The site on human lysosomal thioesterase PPT2 posed a problem of mixed chemistry. Aromatic and aliphatic side chains, spread over helices and loops, lay among arginines, glutamates and small polar residues. An antibody had to cover the nonpolar surface without burying charges or hydrogen-bonding groups that lacked a partner.

The target sequence was: SYKPVIVVHGLFDSSYSFRHLLEYINETHPGTVVTVLDLFDGRESLRPLWEQVQGFREAVVPIMAKAPQGVHLICYSQGGLVCRALLSVMDDHNVDSFISLSSPQMGQYGDTDYLKWLFPTSMRSNLYRICYSPWGQEFSICNYWHDPHHDDLYLNASSFLALINGERDHPNATVWRKNFLRVGHLVLIGGPDDGVITPWQSSFFGFYDANETVLEMEEQLVYLRDSFGLKTLLARGAIVRCPMAGISHTAWHSNRTLYETCIEPWLS

The starting antibody Fv was: VH: QVQLVQSGAEVKKPGSSVKVSCKASGGTFSDYAISWVRQAPGQGLEYLGYIIPIFGTAKYNEKFKGRVTITADKSTSTAYMELSSLRSEDTAVYYCARGPGYDDFWEGYFDYWGQGTMVTVSS VL: DVVMTQSPLSLPVTLGQPASISCRSSQSLVYRDGNTYLYWFQQRPGQSPRRLIYKVSNRDSGVPDRFSGSGSGTDFTLKISRVEAEDVGVYYCMQGTHWPYTFGQGTKLEIK

In silico complex, binder last:
Amino acid sequence: SYKPVIVVHGLFDSSYSFRHLLEYINETHPGTVVTVLDLFDGRESLRPLWEQVQGFREAVVPIMAKAPQGVHLICYSQGGLVCRALLSVMDDHNVDSFISLSSPQMGQYGDTDYLKWLFPTSMRSNLYRICYSPWGQEFSICNYWHDPHHDDLYLNASSFLALINGERDHPNATVWRKNFLRVGHLVLIGGPDDGVITPWQSSFFGFYDANETVLEMEEQLVYLRDSFGLKTLLARGAIVRCPMAGISHTAWHSNRTLYETCIEPWLS
Amino acid sequence: QVQLVQSGAEVKKPGSSVKVSCKASGGTFSDYAISWVRQAPGQGLEYLGYIIPIFGTAKYNEKFKGRVTITADKSTSTAYMELSSLRSEDTAVYYCARGPGYDDFWEGYFDYWGQGTMVTVSS
Amino acid sequence: DVVMTQSPLSLPVTLGQPASISCRSSQSLVYRDGNTYLYWFQQRPGQSPRRLIYKVSNRDSGVPDRFSGSGSGTDFTLKISRVEAEDVGVYYCMQGTHWPYTFGQGTKLEIK
């Protein structure tokens, strides 16, 4: 039989968004137990990411305990950051495939549709003023906001991303790396037509330098220093990169070709 | 010059709700957090919560556990605080205050306050 | 919740003399960015609070230079070098580092 699958949704999202993904899994892997976690829905997804990690941890423990052979995670958008932190803080997780579905793994530096709706003028050059404050860090989008023009503020103020990336010293960093390295495969999915994740290469651990030139994963200091295990995972052959053009941010979990190409092979 | 003008005093019965408004003028409403603070007669200041209008959501002091709702209307530059299931101990002056914003970075913490709204809860 | 404790709670002062108000927090107010989000407010009788000092020691525009703030970590002080009649009111410290943000009890300054 197939390993159970746990699905973690993104910002302003809910479990209903994954109905098509559930259908695809049922067709290709009949009998697979799939749990779409129904926590921090809608505006609750703006709560601090460490609070979300704690809540999701409590929900996954019984599922993992019932499946000693292992489980798979499919984590969408902001949910991919929740999942990565989860794998770092759990010394007893049994995750085989961690499937990161268009997640801002190295951060976000772009005017999202949400921000454009609220403010017609561009906000990305100024959002650091709110996000790198105690008040801003109480909201999830600020926990992974990464302004490449204010890297010193990011490094000092980030309550989440700079810590889980090992960009700021933390007493648990060695343990978090060890825990994350227990994963069997890291499957990175994203693409240039996403329209929300900025740069889209963040889904593959790429990000902007100070000139807004994208540096790929292997050019990132966190990779070169192996801060949380990316270099080790790549050397093991455990990192799968599956870029796909033509898919908008809201369509990753409802595109059959994407599922068959990038997700299905990893659901043993 | 930034001004925060609040709605007028209200007298309410226990169990009802009150909604206090806070209209900003002379500045950019959406750029700043708006905080709500209250002060019972003869007593100190107590923080209820704040909203960051860019995110369209608020953070609440857990002490008020689902009784307080804070919203913002960008089109009218007005923040609202609604307190439900009123009790006599909710009698207080309710203040709005401006928090941090992106064009007045860090120095904008509570730099402007509304005039206050007296809410009296009596039977 | 972080408890902010002010001392004294009542402060009678002779005009022209100095005044000093202490504020102590139950936890360090140093945020991870190195800033200390400690504020002082003045509330004159019948008025809304007015910010005097932000981030420990920075005086707001229009606040007389006889007001100064100092301190670090958990211990903070507001000083008035020469008390004037218009200084009568209640003074509050507030922390903005740890949610929920909290105020001290207030210190009532009166002229003898």

Every effect on binding described here came from a computed interface score, and the structures were likewise modelled, not measured. Numbering runs sequentially along each chain.

## Mutant 1

Heavy-chain S30T+Y102F+D103S altered CDR-H1 and CDR-H3. The tyrosine had lain against target M123, N126, R129 and I130, with a backbone hydrogen bond to R129. The aspartate had grazed R129, and the serine had no stable contact.

The mutant scored below the start, which remained the working design. The phenylalanine only brushed target I130, so losing the tyrosine's contacts was the likeliest cause.

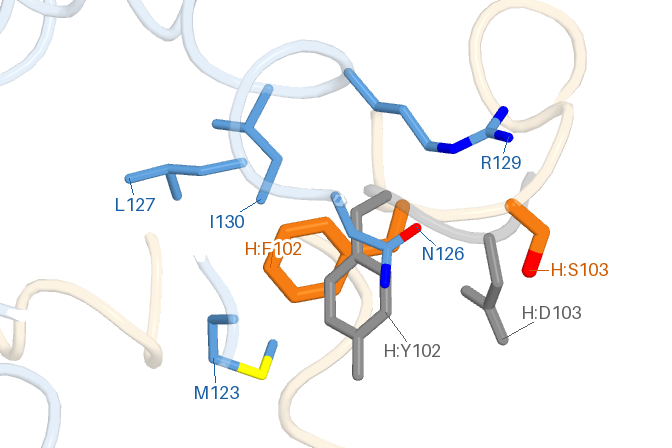
Heavy-chain Y102F+D103S near target M123, N126, R129 and I130, with old side chains gray, new ones orange and target residues blue. These views use one predicted model apiece and draw its polar contacts as dashes; only those that persist from model to model count as bonds in the text.

## Mutant 2

In heavy-chain T57I+D103S, the CDR-H2 threonine being replaced had rested on target L46 and F139, while the aspartate had skimmed R129.

Predicted affinity was essentially unchanged, and the pair was not kept. Isoleucine retained only target L46, and hydrogen bonds from CDR-H2 to target W135 and R43 disappeared, perhaps offsetting any benefit of a more nonpolar side chain.

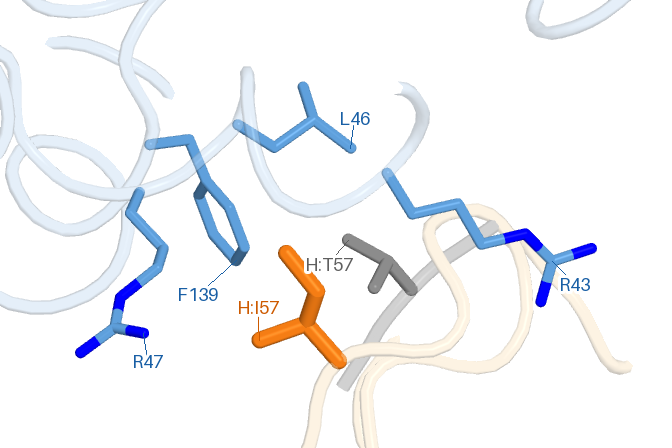
Heavy-chain T57I beside target R43, L46, R47 and F139.

## Mutant 3

Heavy-chain T57I+Y102F removed two hydroxyl groups, one from the threonine on target L46 and F139 and one from the tyrosine on M123, N126, R129 and I130.

The predicted gain was large, and this became the working design. The antibody shifted on the target. Heavy-chain F102 now sat among target F119, I130 and W135, a nonpolar setting suited to a ring without a hydroxyl. Heavy-chain I57 held target L46, and heavy-chain F55 gained L46 and L118. Neither replacement had brought a gain in its earlier combination, so the two may have cooperated to favor the new pose.

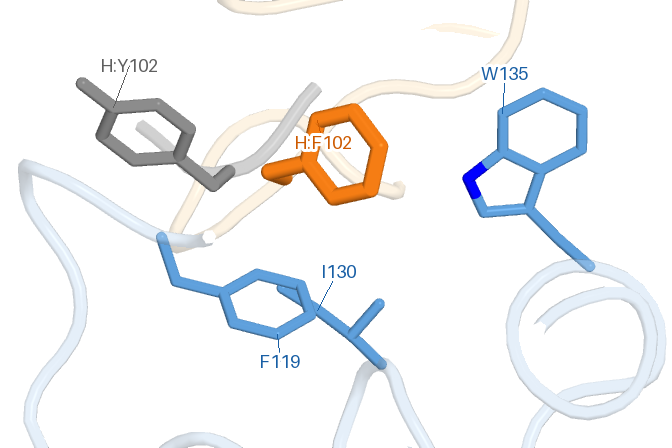
Heavy-chain Y102F among target F119, I130 and W135, with the old binder superposed on the new pose.

## Mutant 4

Heavy-chain P100L+D103S replaced a proline lying against target W135 and an aspartate that now lightly touched T121, S122 and I130.

A large predicted loss ruled the pair out. Leucine still reached target W135, but heavy-chain A33 and Y50 lost their packing against it. The rigid proline had probably shaped CDR-H3 so that several residues could share that tryptophan, although the serine may also have contributed.

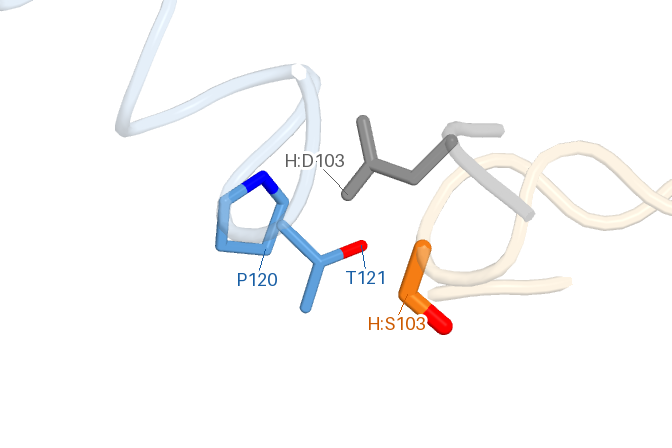
Heavy-chain D103S near target P120 and T121, with the old binder superposed on the new pose.

## Mutant 5

Heavy-chain I57T+K59R+D103S changed the isoleucine on target L46, a lysine salt-bridged to E138, and the aspartate near T121.

Predicted affinity was far lower, and the working design stood. Arginine preserved the salt bridge, while threonine left target L46 and hydrogen-bonded to R47. Giving up that nonpolar contact plausibly hurt, but it was not tested alone.

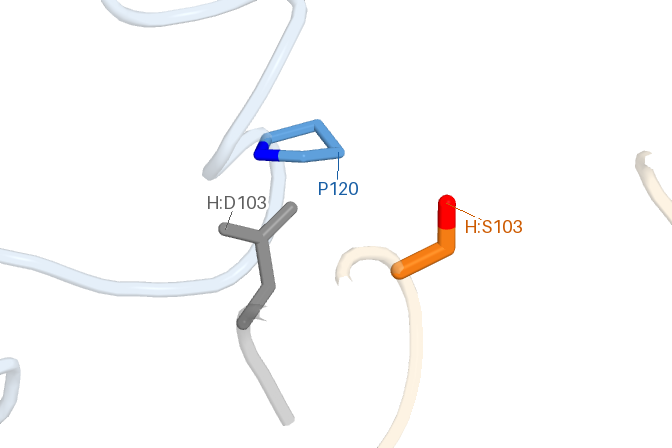
Heavy-chain D103S near target P120, with the old binder overlaid on the new pose.

## Mutant 6

Heavy-chain I54M+G101S+D103S+F105Y came with light-chain W99R. The isoleucine had brushed target R43 and W117, the glycine I130 and W135, and the aspartate T121, S122 and I130. Neither aromatic residue had a lasting contact.

This mutant scored slightly above the working design and replaced it. Light-chain R99 met target P134 and formed a salt bridge with E138. Heavy-chain Y105 lay along target S122, N126, L127 and R129 and hydrogen-bonded to the M123 backbone. Heavy-chain M54 reached target P120, the heavy-chain S103 backbone bonded to T121, and heavy-chain S101 stayed marginal. Charge pairing and wider coverage may both have helped, though modestly for so much new contact.

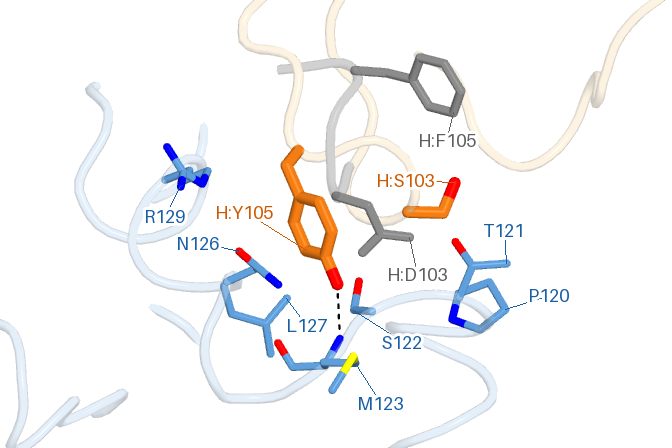
Heavy-chain F105Y+D103S near target T121, S122, M123, N126 and R129, with the old binder overlaid on the new pose.

## Mutant 7

Light-chain Y101W enlarged a CDR-L3 ring that had only grazed target W135.

It scored level with the working design and was set aside. The tryptophan made fuller contact with target W135, but heavy-chain Y50 lost its hold on E138 and F139, which suggested an even trade.

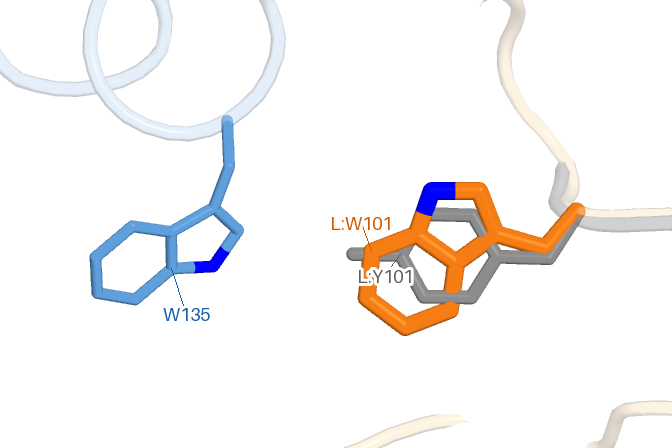
Light-chain Y101W beside target W135.

## Mutant 8

Heavy-chain D31Y+Y50W+K59R+S103T spanned all three heavy-chain CDRs. The aspartate had no stable partner, and the tyrosine had covered target W135 and F139 while hydrogen-bonding to E138. The lysine had also bonded to E138, and the serine backbone to T121.

There was no clear predicted gain or loss, so nothing was carried forward. Heavy-chain Y31 reached target P120 and the W117 backbone, and heavy-chain W50 kept both aromatic contacts without the hydrogen bond. Heavy-chain R59 bridged to target E51 and E138 but approached the positive R47. Repulsion and lost hydrogen bonds may have cancelled the additions.

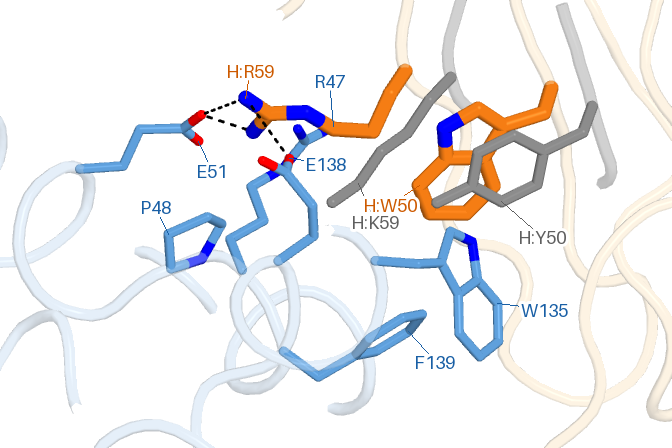
Heavy-chain K59R+Y50W with target R47, E51, W135, E138 and F139.

## Mutant 9

Heavy-chain Y50W was combined with light-chain G34A+Y101W. The heavy-chain tyrosine had engaged target W135, E138 and F139, the light-chain tyrosine had skimmed W135, and the glycine had no steady partner.

Predicted affinity was lower, and the mutant was dropped. Light-chain W101 settled against target W135, while heavy-chain W50 kept only F139. Each tryptophan had been tolerated without the other, so the two large rings may have competed for room.

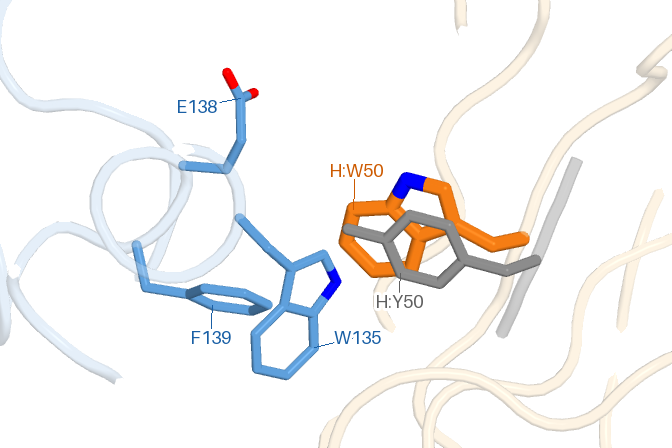
Heavy-chain Y50W beside target W135, E138 and F139.

## Mutant 10

Heavy-chain I57Y+S101G was paired with light-chain G96A. The isoleucine had rested on target L46, the serine had brushed I130 and W135, and the glycine had brushed P134.

The score hardly moved, leaving the working design in place. Heavy-chain G101 made a backbone hydrogen bond to target W135, and heavy-chain Y57 exchanged L46 for R47 and F139. Heavy-chain F102 lost target I130 and W135, possibly offsetting the new bond.

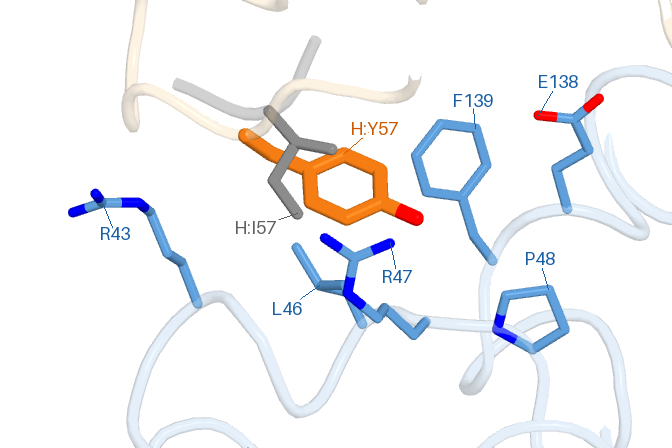
Heavy-chain I57Y among target L46, R47, E138 and F139.

## Mutant 11

Heavy-chain I57F+S101G again replaced the isoleucine on target L46 and the serine at the edge of I130 and W135.

A slight predicted loss followed, and the pair was not adopted. The glycine again bonded to target W135, the new ring moved to R47 and F139, and heavy-chain F102 lost I130 and C142. Both aromatic replacements thus left target L46, which isoleucine seemed better shaped to cover.

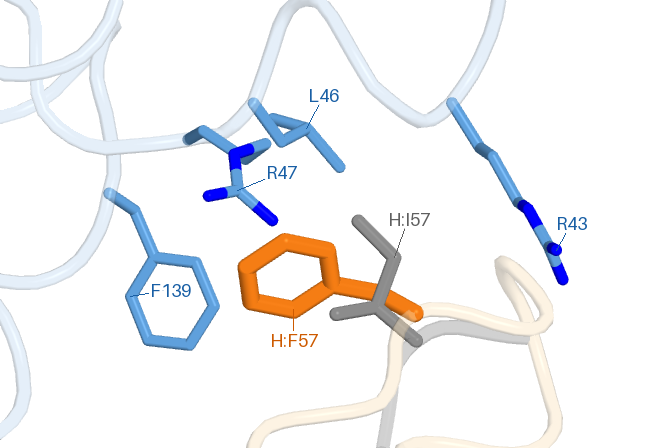
Heavy-chain I57F beside target R43, L46, R47 and F139.

## Mutant 12

Heavy-chain D31Y+K59R+S101G+S103T came with light-chain R59L. The lysine had paired with target E138, heavy-chain S101 had grazed I130 and W135, and the heavy-chain S103 backbone had bonded to T121. The aspartate and the light-chain arginine had no stable contacts.

Predicted affinity was higher, making this the working design. Heavy-chain Y31 covered target P120, heavy-chain G101 bonded to W135, and heavy-chain R59 paired with E51, close to R47. The threonine made only light contact, and the leucine had no steady partner. Heavy-chain A33 regained target W135, and heavy-chain D104 bonded to S122. All the heavy-chain replacements had appeared earlier without a gain, so either their combination or an indirect light-chain effect probably mattered.

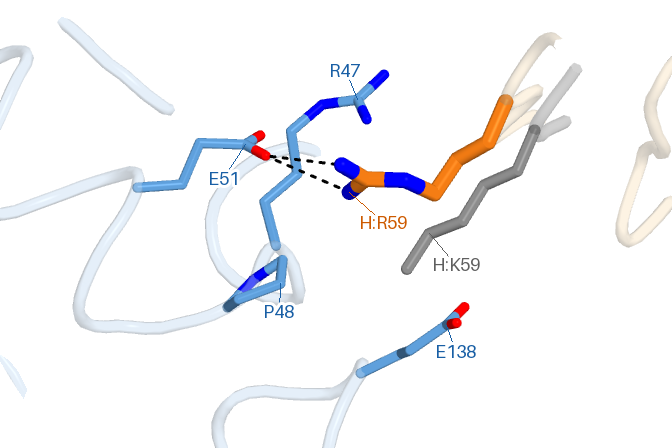
Heavy-chain K59R among target R47, P48, E51 and E138.

## Mutant 13

Heavy-chain A33I+G101W+T103M+D104Y was joined by light-chain Y37Q. The alanine and glycine had both engaged target W135, and the threonine had skimmed T121, S122 and I130. The aspartate had bonded to S122, and the tyrosine had rested on P134.

This mutant scored far below the working design and was discarded. No reliable arrangement of the complex emerged, so its contacts could not be read. Crowding of target W135 by two enlarged side chains was one plausible cause.

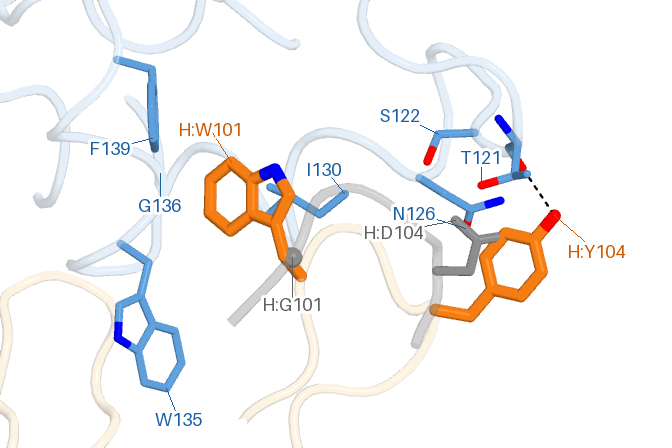
Heavy-chain G101W+D104Y with target T121, S122, I130, W135 and F139.

## Mutant 14

Heavy-chain Y50W+Y105D accompanied light-chain G34A+N35Y+G96A. Heavy-chain Y50 had lain on target W135 and bonded to E138, and light-chain G96 had grazed P134. The rest, by now including heavy-chain Y105, had no persistent contact.

The result was a predicted gain, and the whole set entered the working design. Heavy-chain W50 spanned target W135 and F139, and heavy-chain R59 added a salt bridge to E138. The other replaced residues gained no contacts. The broader ring was therefore the most visible explanation, although it was not isolated and indirect effects remained possible.

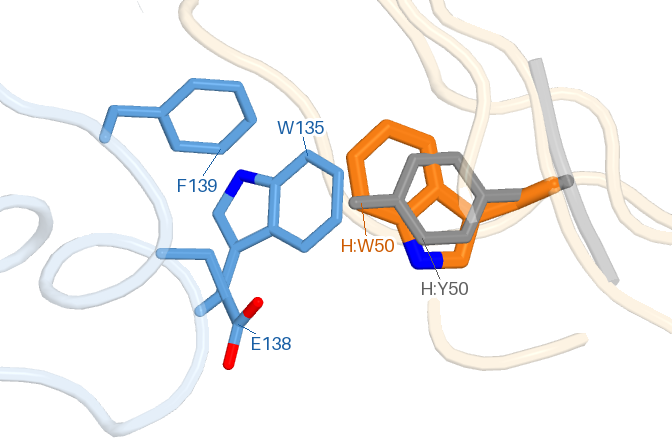
Heavy-chain Y50W with target W135, E138 and F139.

## Mutant 15

Heavy-chain G108Y and light-chain Y35N changed two residues with no regular target contact.

Predicted affinity stayed about the same, and neither was kept. The new side chains also failed to engage the target, which probably explained the indifference, although heavy-chain Y31 lost its bond to the target W117 backbone.

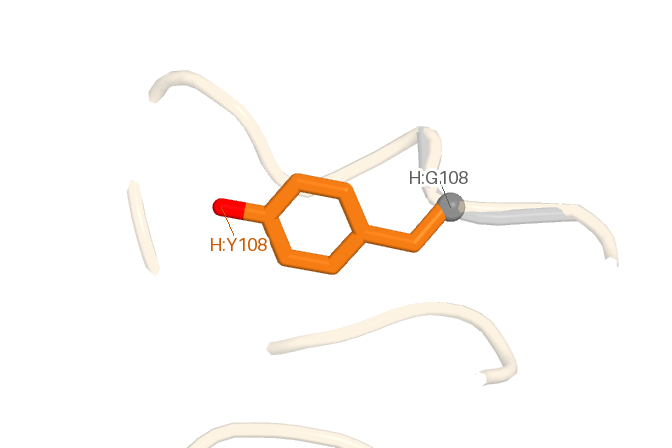
Heavy-chain G108Y, with no target residue near enough to draw.

## Mutant 16

Heavy-chain M54E put a negative charge where methionine had lain against target W117.

It scored on a par with the working design, which was retained. Glutamate only brushed target R43, and heavy-chain F55 lost L46. The contacts did not explain why these losses cost so little.

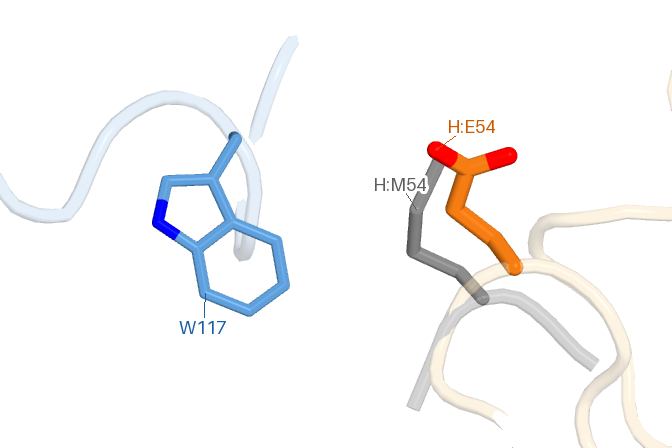
Heavy-chain M54E beside target W117.

## What the predictions favored

Mutant 14 was the best design overall and scored far above the start, building on mutants 3, 6 and 12.

Its sequence was: VH: QVQLVQSGAEVKKPGSSVKVSCKASGGTFSYYAISWVRQAPGQGLEYLGWIIPMFGIARYNEKFKGRVTITADKSTSTAYMELSSLRSEDTAVYYCARGPGFTDDWEGYFDYWGQGTMVTVSS VL: DVVMTQSPLSLPVTLGQPASISCRSSQSLVYRDAYTYLYWFQQRPGQSPRRLIYKVSNLDSGVPDRFSGSGSGTDFTLKISRVEAEDVGVYYCMQATHRPYTFGQGTKLEIK

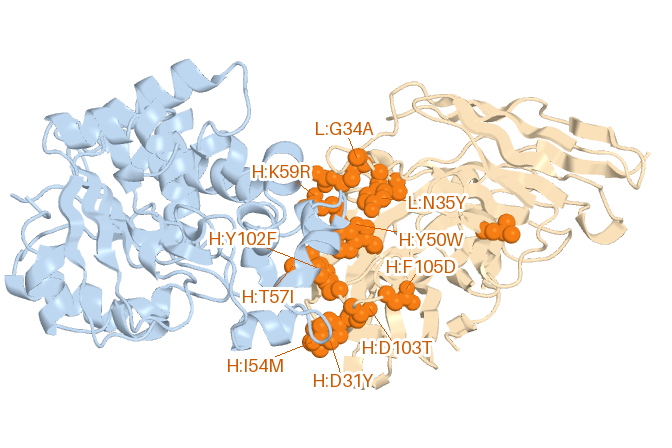
The final complex, with the target pale blue, the binder pale orange and side chains that differ from the start as orange spheres.

The predictions favored a nonpolar enclosure around target W135 and F139, though every gain came from grouped replacements and individual roles remained inferences. Large rings at heavy-chain W50, F102 and W106 formed it together with heavy-chain I52, while compact heavy-chain A33, P100 and G101 fitted close to the target tryptophan. In a second patch, aromatic heavy-chain F55 covered target L46, W117 and L118, and aliphatic heavy-chain I57 shared L46.

At the rim, the favored design set heavy-chain R59 against target E51 and E138, and light-chain R99 against E138. Polar heavy-chain D104 bonded to target T121 and S122. Tyrosines covered the prolines, with heavy-chain Y31 on target P120 and light-chain Y31 and Y37 on P134.

The predictions argued against added bulk at heavy-chain 33, 100 and 101, against threonine at heavy-chain 57, and against simultaneous tryptophans at heavy-chain 50 and light-chain 101. They showed no advantage for rings at heavy-chain 57, or for added contact with target W135 that came at the expense of a neighboring residue's hold on the site.